# Nanobody interface review: enamine deaminase RidA

The target is the enamine deaminase RidA (YjgF/YER057c/UK114 family) from the Terrabacteria group.

Target sequence: MRLDGTVPENPLEQLQLALENIKKNLETAEMEIEDLTKMVFYLVGDFEAEQRRKLIGDFLGNHLPCTTMIYVVALAAPTFKVEIDAWACKEIGLDVNQGNIDKFSPKIT

Starting nanobody, numbered sequentially: QVQLVESGGGSVQAGGSLRLSCAASGSTIDDYTFGWFRQAPGKEREGVAALKVSVNLKYYANSVKGRFTVSLDNAKNTVYLQMNSLKPEDTALYYCAASNKFLTGPLDPSKYDYWGQGTQVTVSA

Predicted complex (target, then binder):
Amino acid sequence: MRLDGTVPENPLEQLQLALENIKKNLETAEMEIEDLTKMVFYLVGDFEAEQRRKLIGDFLGNHLPCTTMIYVVALAAPTFKVEIDAWACKEIGLDVNQGNIDKFSPKIT
Amino acid sequence: QVQLVESGGGSVQAGGSLRLSCAASGSTIDDYTFGWFRQAPGKEREGVAALKVSVNLKYYANSVKGRFTVSLDNAKNTVYLQMNSLKPEDTALYYCAASNKFLTGPLDPSKYDYWGQGTQVTVSA
Repeated sequence: MRLDGTVPENPLEQLQLALENIKKNLETAEMEIEDLTKMVFYLVGDFEAEQRRKLIGDFLGNHLPCTTMIYVVALAAPTFKVEIDAWACKEIGLDVNQGNIDKFSPKIT
Repeated sequence: QVQLVESGGGSVQAGGSLRLSCAASGSTIDDYTFGWFRQAPGKEREGVAALKVSVNLKYYANSVKGRFTVSLDNAKNTVYLQMNSLKPEDTALYYCAASNKFLTGPLDPSKYDYWGQGTQVTVSA
């Protein structure tokens, strides 16, 4: 969902927005894209495969989290075409303390 | 590293049109997002329009939707801002900016790495 509460009609624009929200959430948590461990993409309808791949590739760069992509019949509202759940984990150096582990589920809504 | 040169600014009466150009050189542009920004005297620089080239995604500030159009001539490595139905409040110094990072705010000037020198647009009542 855009800041003004509207939802893009173009599914590719929804995917871009969802990825932007994940990056913002990582930044707020003082994490990087490379801290992502898992992503689950829920997609409704058709995407141009090349554009979808390019957009996700632009987001991830060389990083390869565990990724699941599922096409579903619908999401919470008929206008929603993309939802992404993401998990991140960051290690706090080499001491014996546990690393930081965060989970967040950014959504286009 | 990309270099950006704006052109096409000038003076026009309210209701008129101008087309700004941003010629990019020194790099391929497929992985870039281009942004158009403007700054009026005494105001902060604000995002006007943006184009993510790889997937042809376009963004517009609410104040310019329906009046301004961003586009690309890939053969000339040139991004355009077509400005129609101009108003005196559109008077500003207009900048082209670019980044090849994944941006979280395509209309946020703080996200952009490369900037042109700017071109003046003046709209008289």

All structures and effects on binding described here are computed, and none has been tested by experiment.

## The CDR3 contact with target K23 and K24

Candidate 1 makes T104I+S110E in the starting design, the first incumbent. Binder T104, in CDR3, lies against target K23 and K24 and has a backbone hydrogen bond to the latter, while binder S110 has no lasting contact. What the pair does to predicted binding is leave it about as is, so the incumbent stays. I104 touches both lysines without the hydrogen bond, and E110 stays clear of the target. Threonine therefore seems dispensable here.

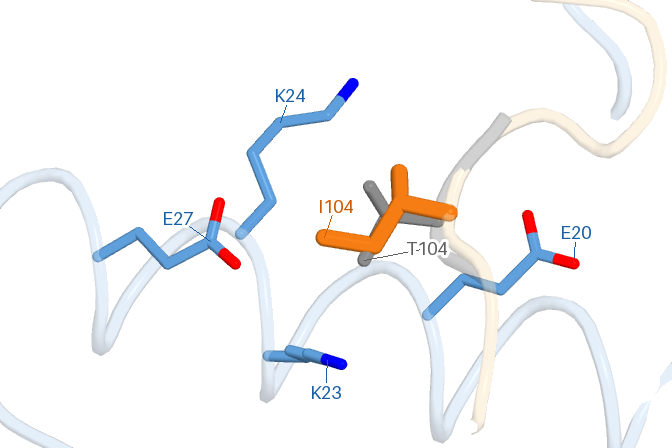
T104I beside target E20, K23, K24 and E27, with the old side chain in gray, the new one in orange and target residues in blue. The close-ups each come from a single predicted structure, whose polar contacts are dashed; only those that persist from model to model count as bonds in the text.

## CDR2 and CDR3 against the target helices

Candidate 2 is L57V+K111T. Binder L57, in CDR2, rests on target E13 and Q16, and binder K111 has no regular partner. Computed for this pair: weaker binding to the target. V57 reaches the same residues, but binder K52 and S54 lose their salt bridge and hydrogen bond to target D58. New hydrogen bonds, from binder S54 to target Q51 and binder Y59 to target E20, apparently do not compensate.

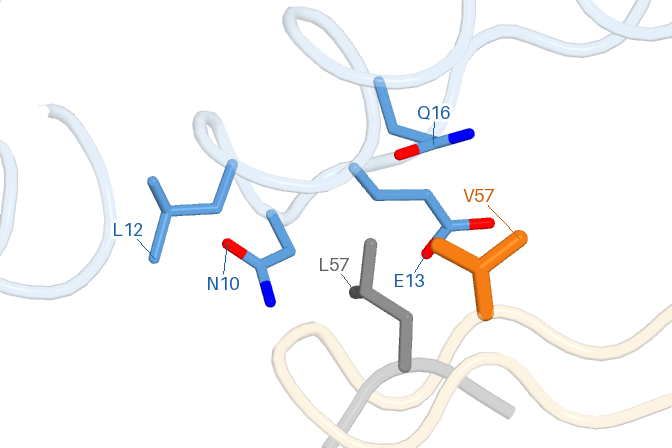
L57V with target N10, L12, E13 and Q16.

Candidate 3, L57T+F102I, changes the same leucine along with CDR3's F102, which sits among target Q16, L19, E20, D58 and F59 and has a backbone hydrogen bond to target K23. Once both substitutions are made, the binder is expected to grip far more loosely than the incumbent does. No reliable bound arrangement emerges. Both new side chains are smaller and branch near the backbone, so they may fill their sites poorly.

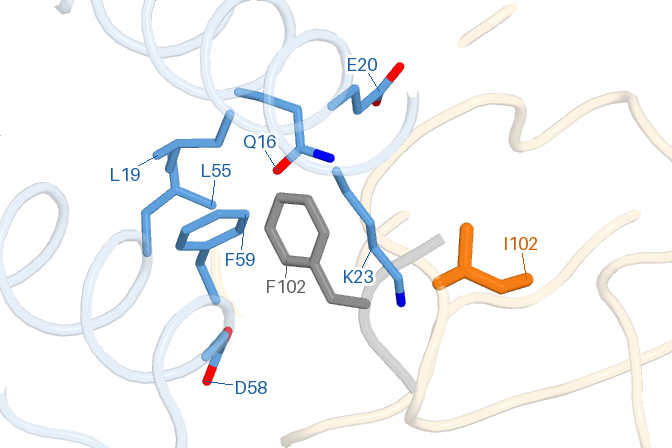
F102I laid onto the incumbent's pose, among target Q16, L19, E20, D58 and F59.

Candidate 4, S54A+L57P+F102A, alters those two positions and binder S54, which touches target K54 and hydrogen-bonds to target D58. The predicted effect on binding is to weaken it greatly. The binder cannot be placed with confidence. Losing a hydroxyl, losing an aromatic ring and constraining CDR2 with proline could each contribute.

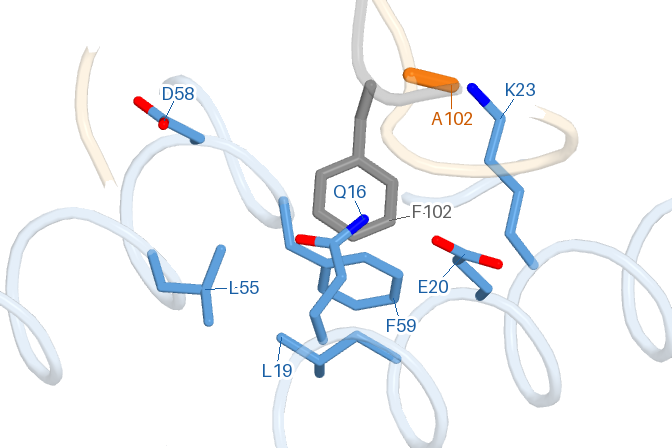
F102A overlaid on the incumbent's pose, with target Q16, L19, E20, D58 and F59.

Candidate 5 is S54Y+L57S+L103R. Binder S54 faces target K54 and D58, binder L57 covers target E13 and Q16, and binder L103 only grazes target Q16 and E20. The calculation gives weaker binding. In a shifted pose, Y54 lies against target Q51, K54 and L55 and hydrogen-bonds to the Q51 backbone, S57 hydrogen-bonds to target E13, and R103 approaches the likewise positive target K23. Binder K52 switches its salt bridge from target D58 to E20, and binder D31 loses its bridge to target K54. The poorer charge pairing may outweigh the new contacts.

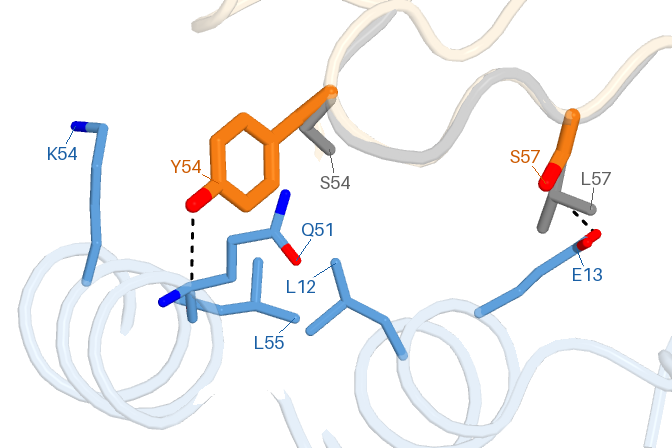
S54Y+L57S with target L12, E13, Q51, K54 and L55, the old binder laid onto the new pose.

Candidate 6, L57R+T104D, puts a positive charge where leucine meets target E13 and Q16, and a negative one where threonine meets target K23 and K24. With these in place, the modelled grip is far looser than the incumbent's. The charges look complementary, yet there is no dependable pose to show them pairing. Stripping water from them may cost more than any salt bridge returns.

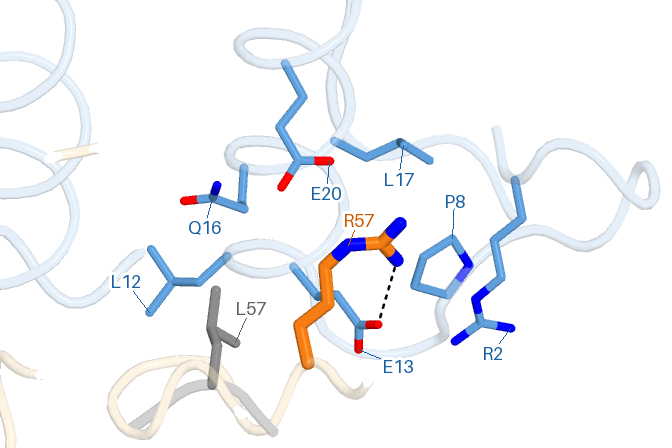
L57R near target L12, E13, Q16 and E20.

Candidate 7, S54R+P106K, replaces the serine bonded to target D58 and a CDR3 proline that just brushes target E20. What this does to predicted binding is weaken it sharply. The binder's placement is uncertain, so contacts offer no explanation. Again, adding charges near opposite ones on the target does not appear to be enough.

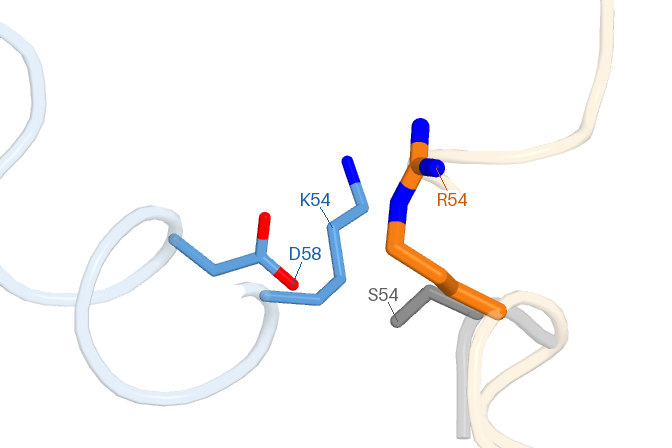
S54R laid onto the incumbent's pose, beside target K54 and D58.

Candidate 8, F102K+L103F, removes the ring next to target L19 and F59 and adds one where leucine skims target Q16 and E20. Computed for this exchange: much weaker binding. No trustworthy complex results. Lysine probably suits the partly hydrophobic site badly, and a ring one position along does not seem to stand in for the original.

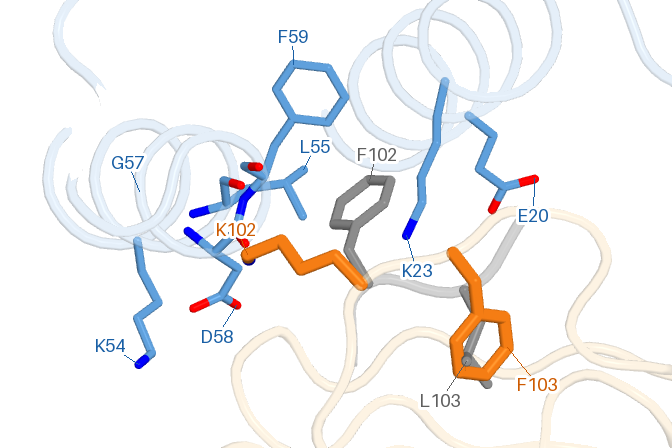
F102K+L103F overlaid on the incumbent's pose, with target E20, K23, L55, D58 and F59.

Candidate 9 is T104I+P106M. The threonine contacts target K23 and K24, and the proline hardly reaches target E20. Once the pair is made, the binder is predicted to grip more tightly than the incumbent does, and both substitutions carry forward. I104 lies against the two lysines without the hydrogen bond to target K24, M106 settles on target Q16, and binder G105 gains a backbone hydrogen bond to target E20.

Replacing proline may free the loop to form that bond while supplying a longer side chain. The unchanged result with T104I in candidate 1 points toward P106M, but that substitution is not tested alone.

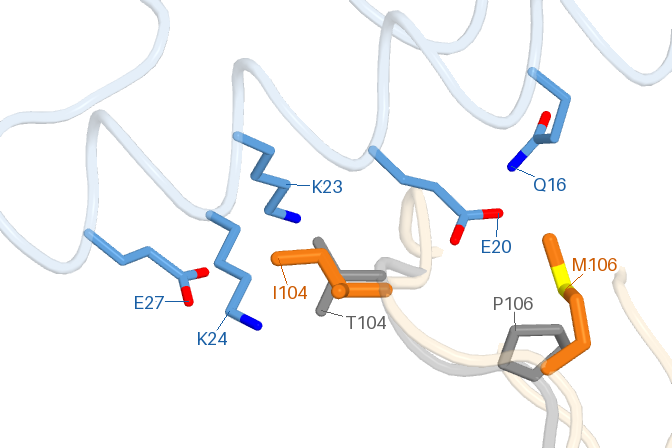
T104I+P106M with target Q16, E20, K23, K24 and E27.

## CDR1 and the interface rim

Candidate 10 adds I29V+S110E to the new incumbent. Neither binder I29, in CDR1, nor S110 touches the target consistently. The expected effect on binding is to leave it essentially as is, and neither substitution is kept. V29 and E110 also stay out of contact, which probably explains the tolerance.

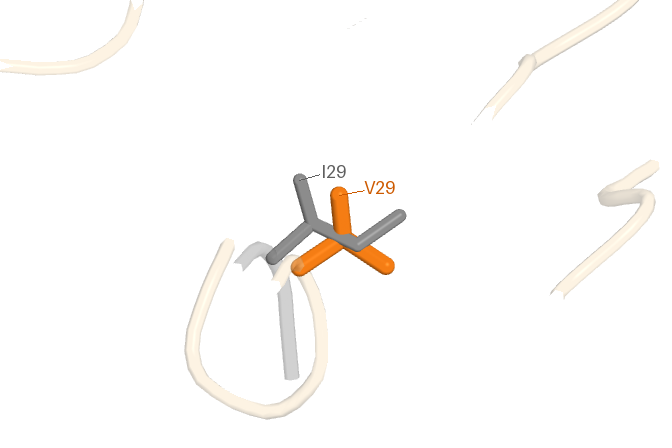
I29V, with no target residue close enough to be drawn.

Candidate 11 is D31T+Y59L+I104V. In the incumbent, binder D31 sits near the similarly negative target D58, binder Y59 leans on target E13, and binder I104 meets target K23 and K24. Computed for the three together: tighter binding, making this the incumbent.

T31 has no persistent contact, L59 stays on target E13, and V104 lies against target E20 and K23. Binder K52 loses its contact with target Q16 and its salt bridge to D58, and binder S54 comes away from target K54. Relief of charge repulsion and a neater fit of smaller nonpolar side chains may outweigh those losses, though the contributions cannot be separated.

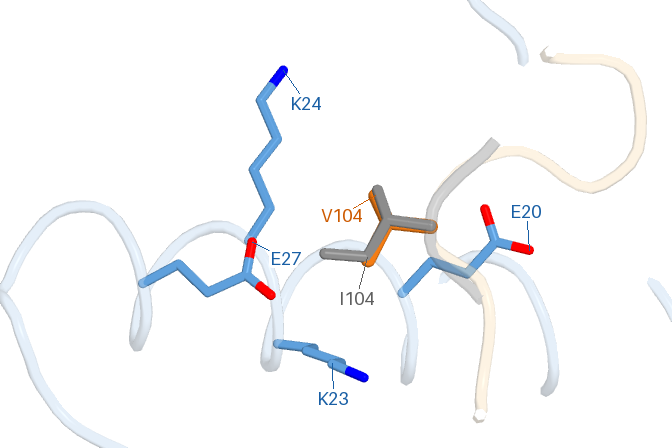
I104V beside target E20, K23, K24 and E27.

## Loop contacts along the helix bearing target E13, Q16 and E20

Candidate 12, L59K+M106H, replaces the leucine on target E13 and the methionine on target Q16. After these substitutions, the binder is expected to hold the target far more loosely than the incumbent does. Its position is unresolved. Both changes add polarity, which suggests that these sites prefer nonpolar contact with the carbon portions of the target's side chains.

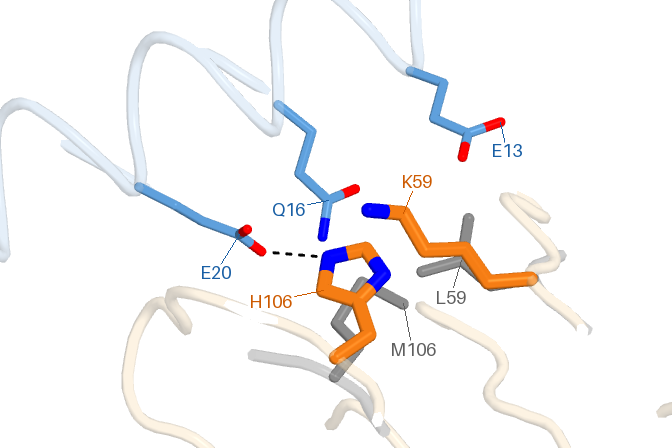
L59K+M106H with target E13, Q16 and E20.

Candidate 13 is L103R+V104E+G105K. Binder L103 lightly touches target Q16 and E20, binder V104 rests on target E20 and K23, and binder G105 has the backbone hydrogen bond to E20. What the trio does to modelled binding is weaken it severely. No convincing pose is found. Three consecutive charged residues may be costly to bury, or may reshape the loop next to F102.

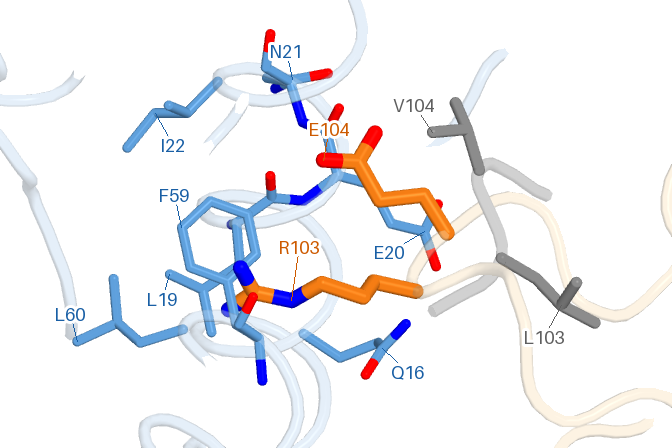
L103R+V104E laid onto the incumbent's pose, near target Q16, L19, E20 and F59.

Candidate 14 is S54P+L57I+F102W. Binder S54 hydrogen-bonds to target D58, binder L57 now spans target L12, E13 and Q16, and binder F102 occupies its site by target L19 and F59. The computed result is far weaker binding. The bound geometry is too uncertain to interpret. Tryptophan may be too bulky, but the lost serine hydroxyl or an altered CDR2 shape could matter as much.

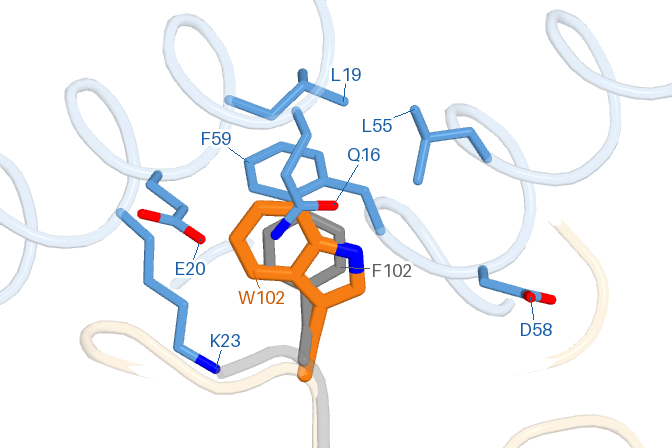
F102W among target Q16, L19, E20, K23, D58 and F59.

Candidate 15, L59N+F102Y, puts an amide in place of the leucine on target E13 and adds a hydroxyl to the ring beside target L19 and F59. Once these are made, the predicted grip is much looser than the incumbent's. The model settles on no clear complex. The ring's site may lack room or a partner for the hydroxyl, and asparagine gives up nonpolar surface.

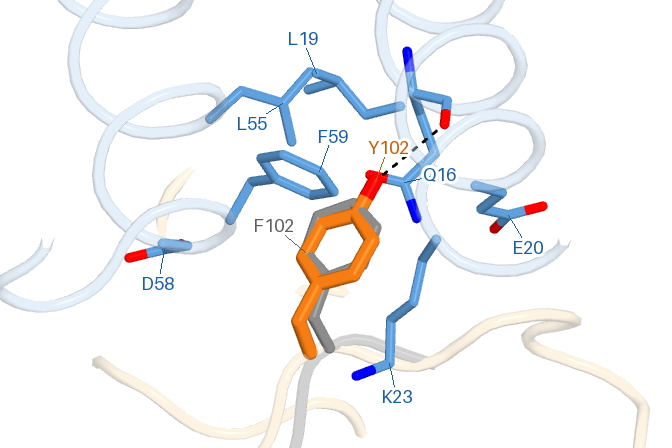
F102Y with target Q16, L19, E20, K23, D58 and F59.

Candidate 16, F102L+L103F, swaps the phenylalanine lodged by target L19 and F59 with the leucine at the fringe of target Q16 and E20. What the swap does to predicted binding is weaken it greatly. There is no reliable pose to inspect. Because the composition is unchanged, the placement of each side chain appears to matter more than the loop's overall hydrophobicity.

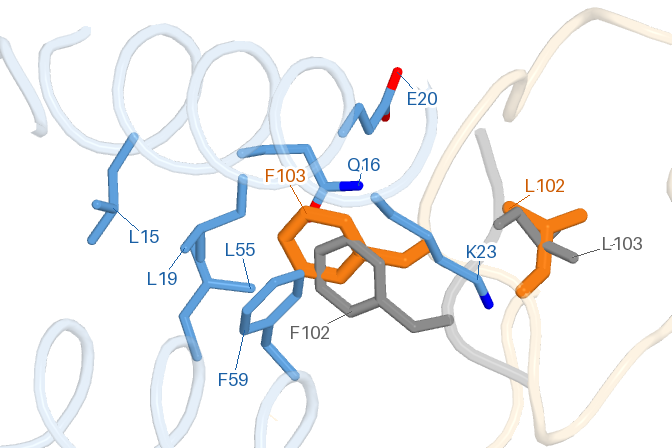
F102L+L103F overlaid on the incumbent's pose, with target Q16, L19, E20, K23 and F59.

Candidate 17 is L59F+L103V+G105N. The leucines respectively contact target E13 and graze target Q16 and E20, and the glycine backbone bonds to E20. Computed for this set: weaker binding. Each new residue keeps its predecessor's contacts, while binder K52 regains its salt bridge to target D58 and binder V55 loses touch with target K54. These changes do not clearly explain the decline.

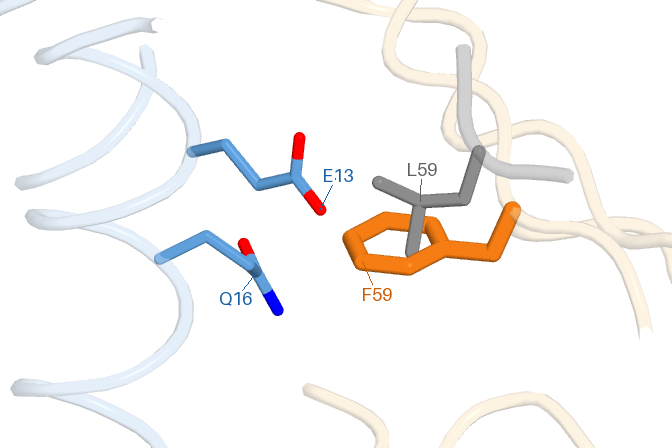
Binder substitution L59F beside target E13 and Q16.

## Nonpolar contacts across both helices

Candidate 18 is V55R+V104W. Binder V55, in CDR2, nestles among target L12, Q51, K54 and L55, with a backbone hydrogen bond to Q51, and binder V104 meets target E20 and K23. With both valines replaced, the binder is expected to grip far more loosely than the incumbent does. It has no well-defined placement. Either large side chain could crowd its site, and arginine would bring a charge close to two target leucines and a lysine.

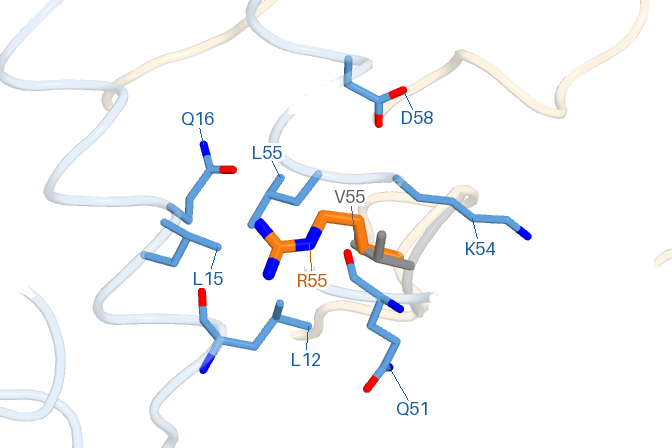
V55R laid onto the incumbent's pose, among target L12, Q51, K54 and L55.

Candidate 19, L59V+F102Y+V104D, changes the leucine on target E13, the ring among target Q16, L19, E20, D58 and F59, and the valine on target E20 and K23. The predicted effect on binding is to weaken it drastically. V59 still touches target E13, but Y102 rests only on target K23 and F59 and lacks the backbone bond to K23. D104 lies against target E20 and near the negative E27.

Binder L103 gains a backbone hydrogen bond to target Q16, while binder G105 loses its bond to target E20 and binder V55 leaves target L12. A poorly seated ring and repulsion between acids are both plausible causes.

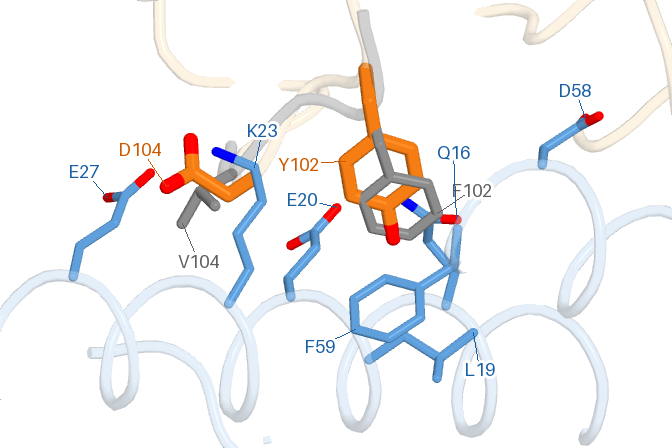
F102Y+V104D with target L19, E20, K23, E27 and F59.

## The interface as a whole

The best design is candidate 11, which carries D31T+Y59L+T104V+P106M relative to the start. It is predicted to bind far better than the starting nanobody, and its interface is modelled with confidence.

Final sequence: QVQLVESGGGSVQAGGSLRLSCAASGSTIDTYTFGWFRQAPGKEREGVAALKVSVNLKLYANSVKGRFTVSLDNAKNTVYLQMNSLKPEDTALYYCAASNKFLVGMLDPSKYDYWGQGTQVTVSA

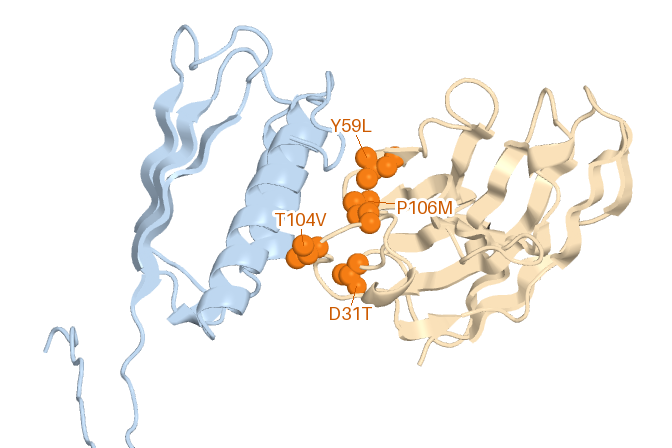
The whole final complex, with the target in pale blue, the binder in pale orange and side chains that differ from the start as orange spheres.

The predictions favor nonpolar side chains fitted against the target's helices, despite the many charges there. In CDR3, they favor phenylalanine at binder 102, bridging the helices at target L19 and F59. Every candidate with I, A, K, W, Y or L there fares far worse, although each also carries other substitutions. Nearby, the preferred combination is a compact valine at 104 on target E20 and K23, glycine at 105 with its backbone bonded to target E20, and methionine at 106 on target Q16. Binder L103 makes little contact, but no candidate replacing it matches its incumbent.

In CDR2, the favored set is a small hydrogen-bonding serine at 54 facing target D58, valine at 55 against target L12 and L55, and leucines at 57 and 59 over target E13. The best design also has a neutral residue at binder 31 and a framework hydrogen bond from N62 to target D4. The salt bridge from binder K52 to target D58 appears dispensable, and the changes tried at binder 29 and 110 seem to matter little.

The predictions argue against introducing charges at contact positions, even opposite a complementary one. With the caution that these substitutions all come in groups, they also disfavor proline at binder 54 or 57, shortening L57, enlarging V55 and V104 together, and replacing F102.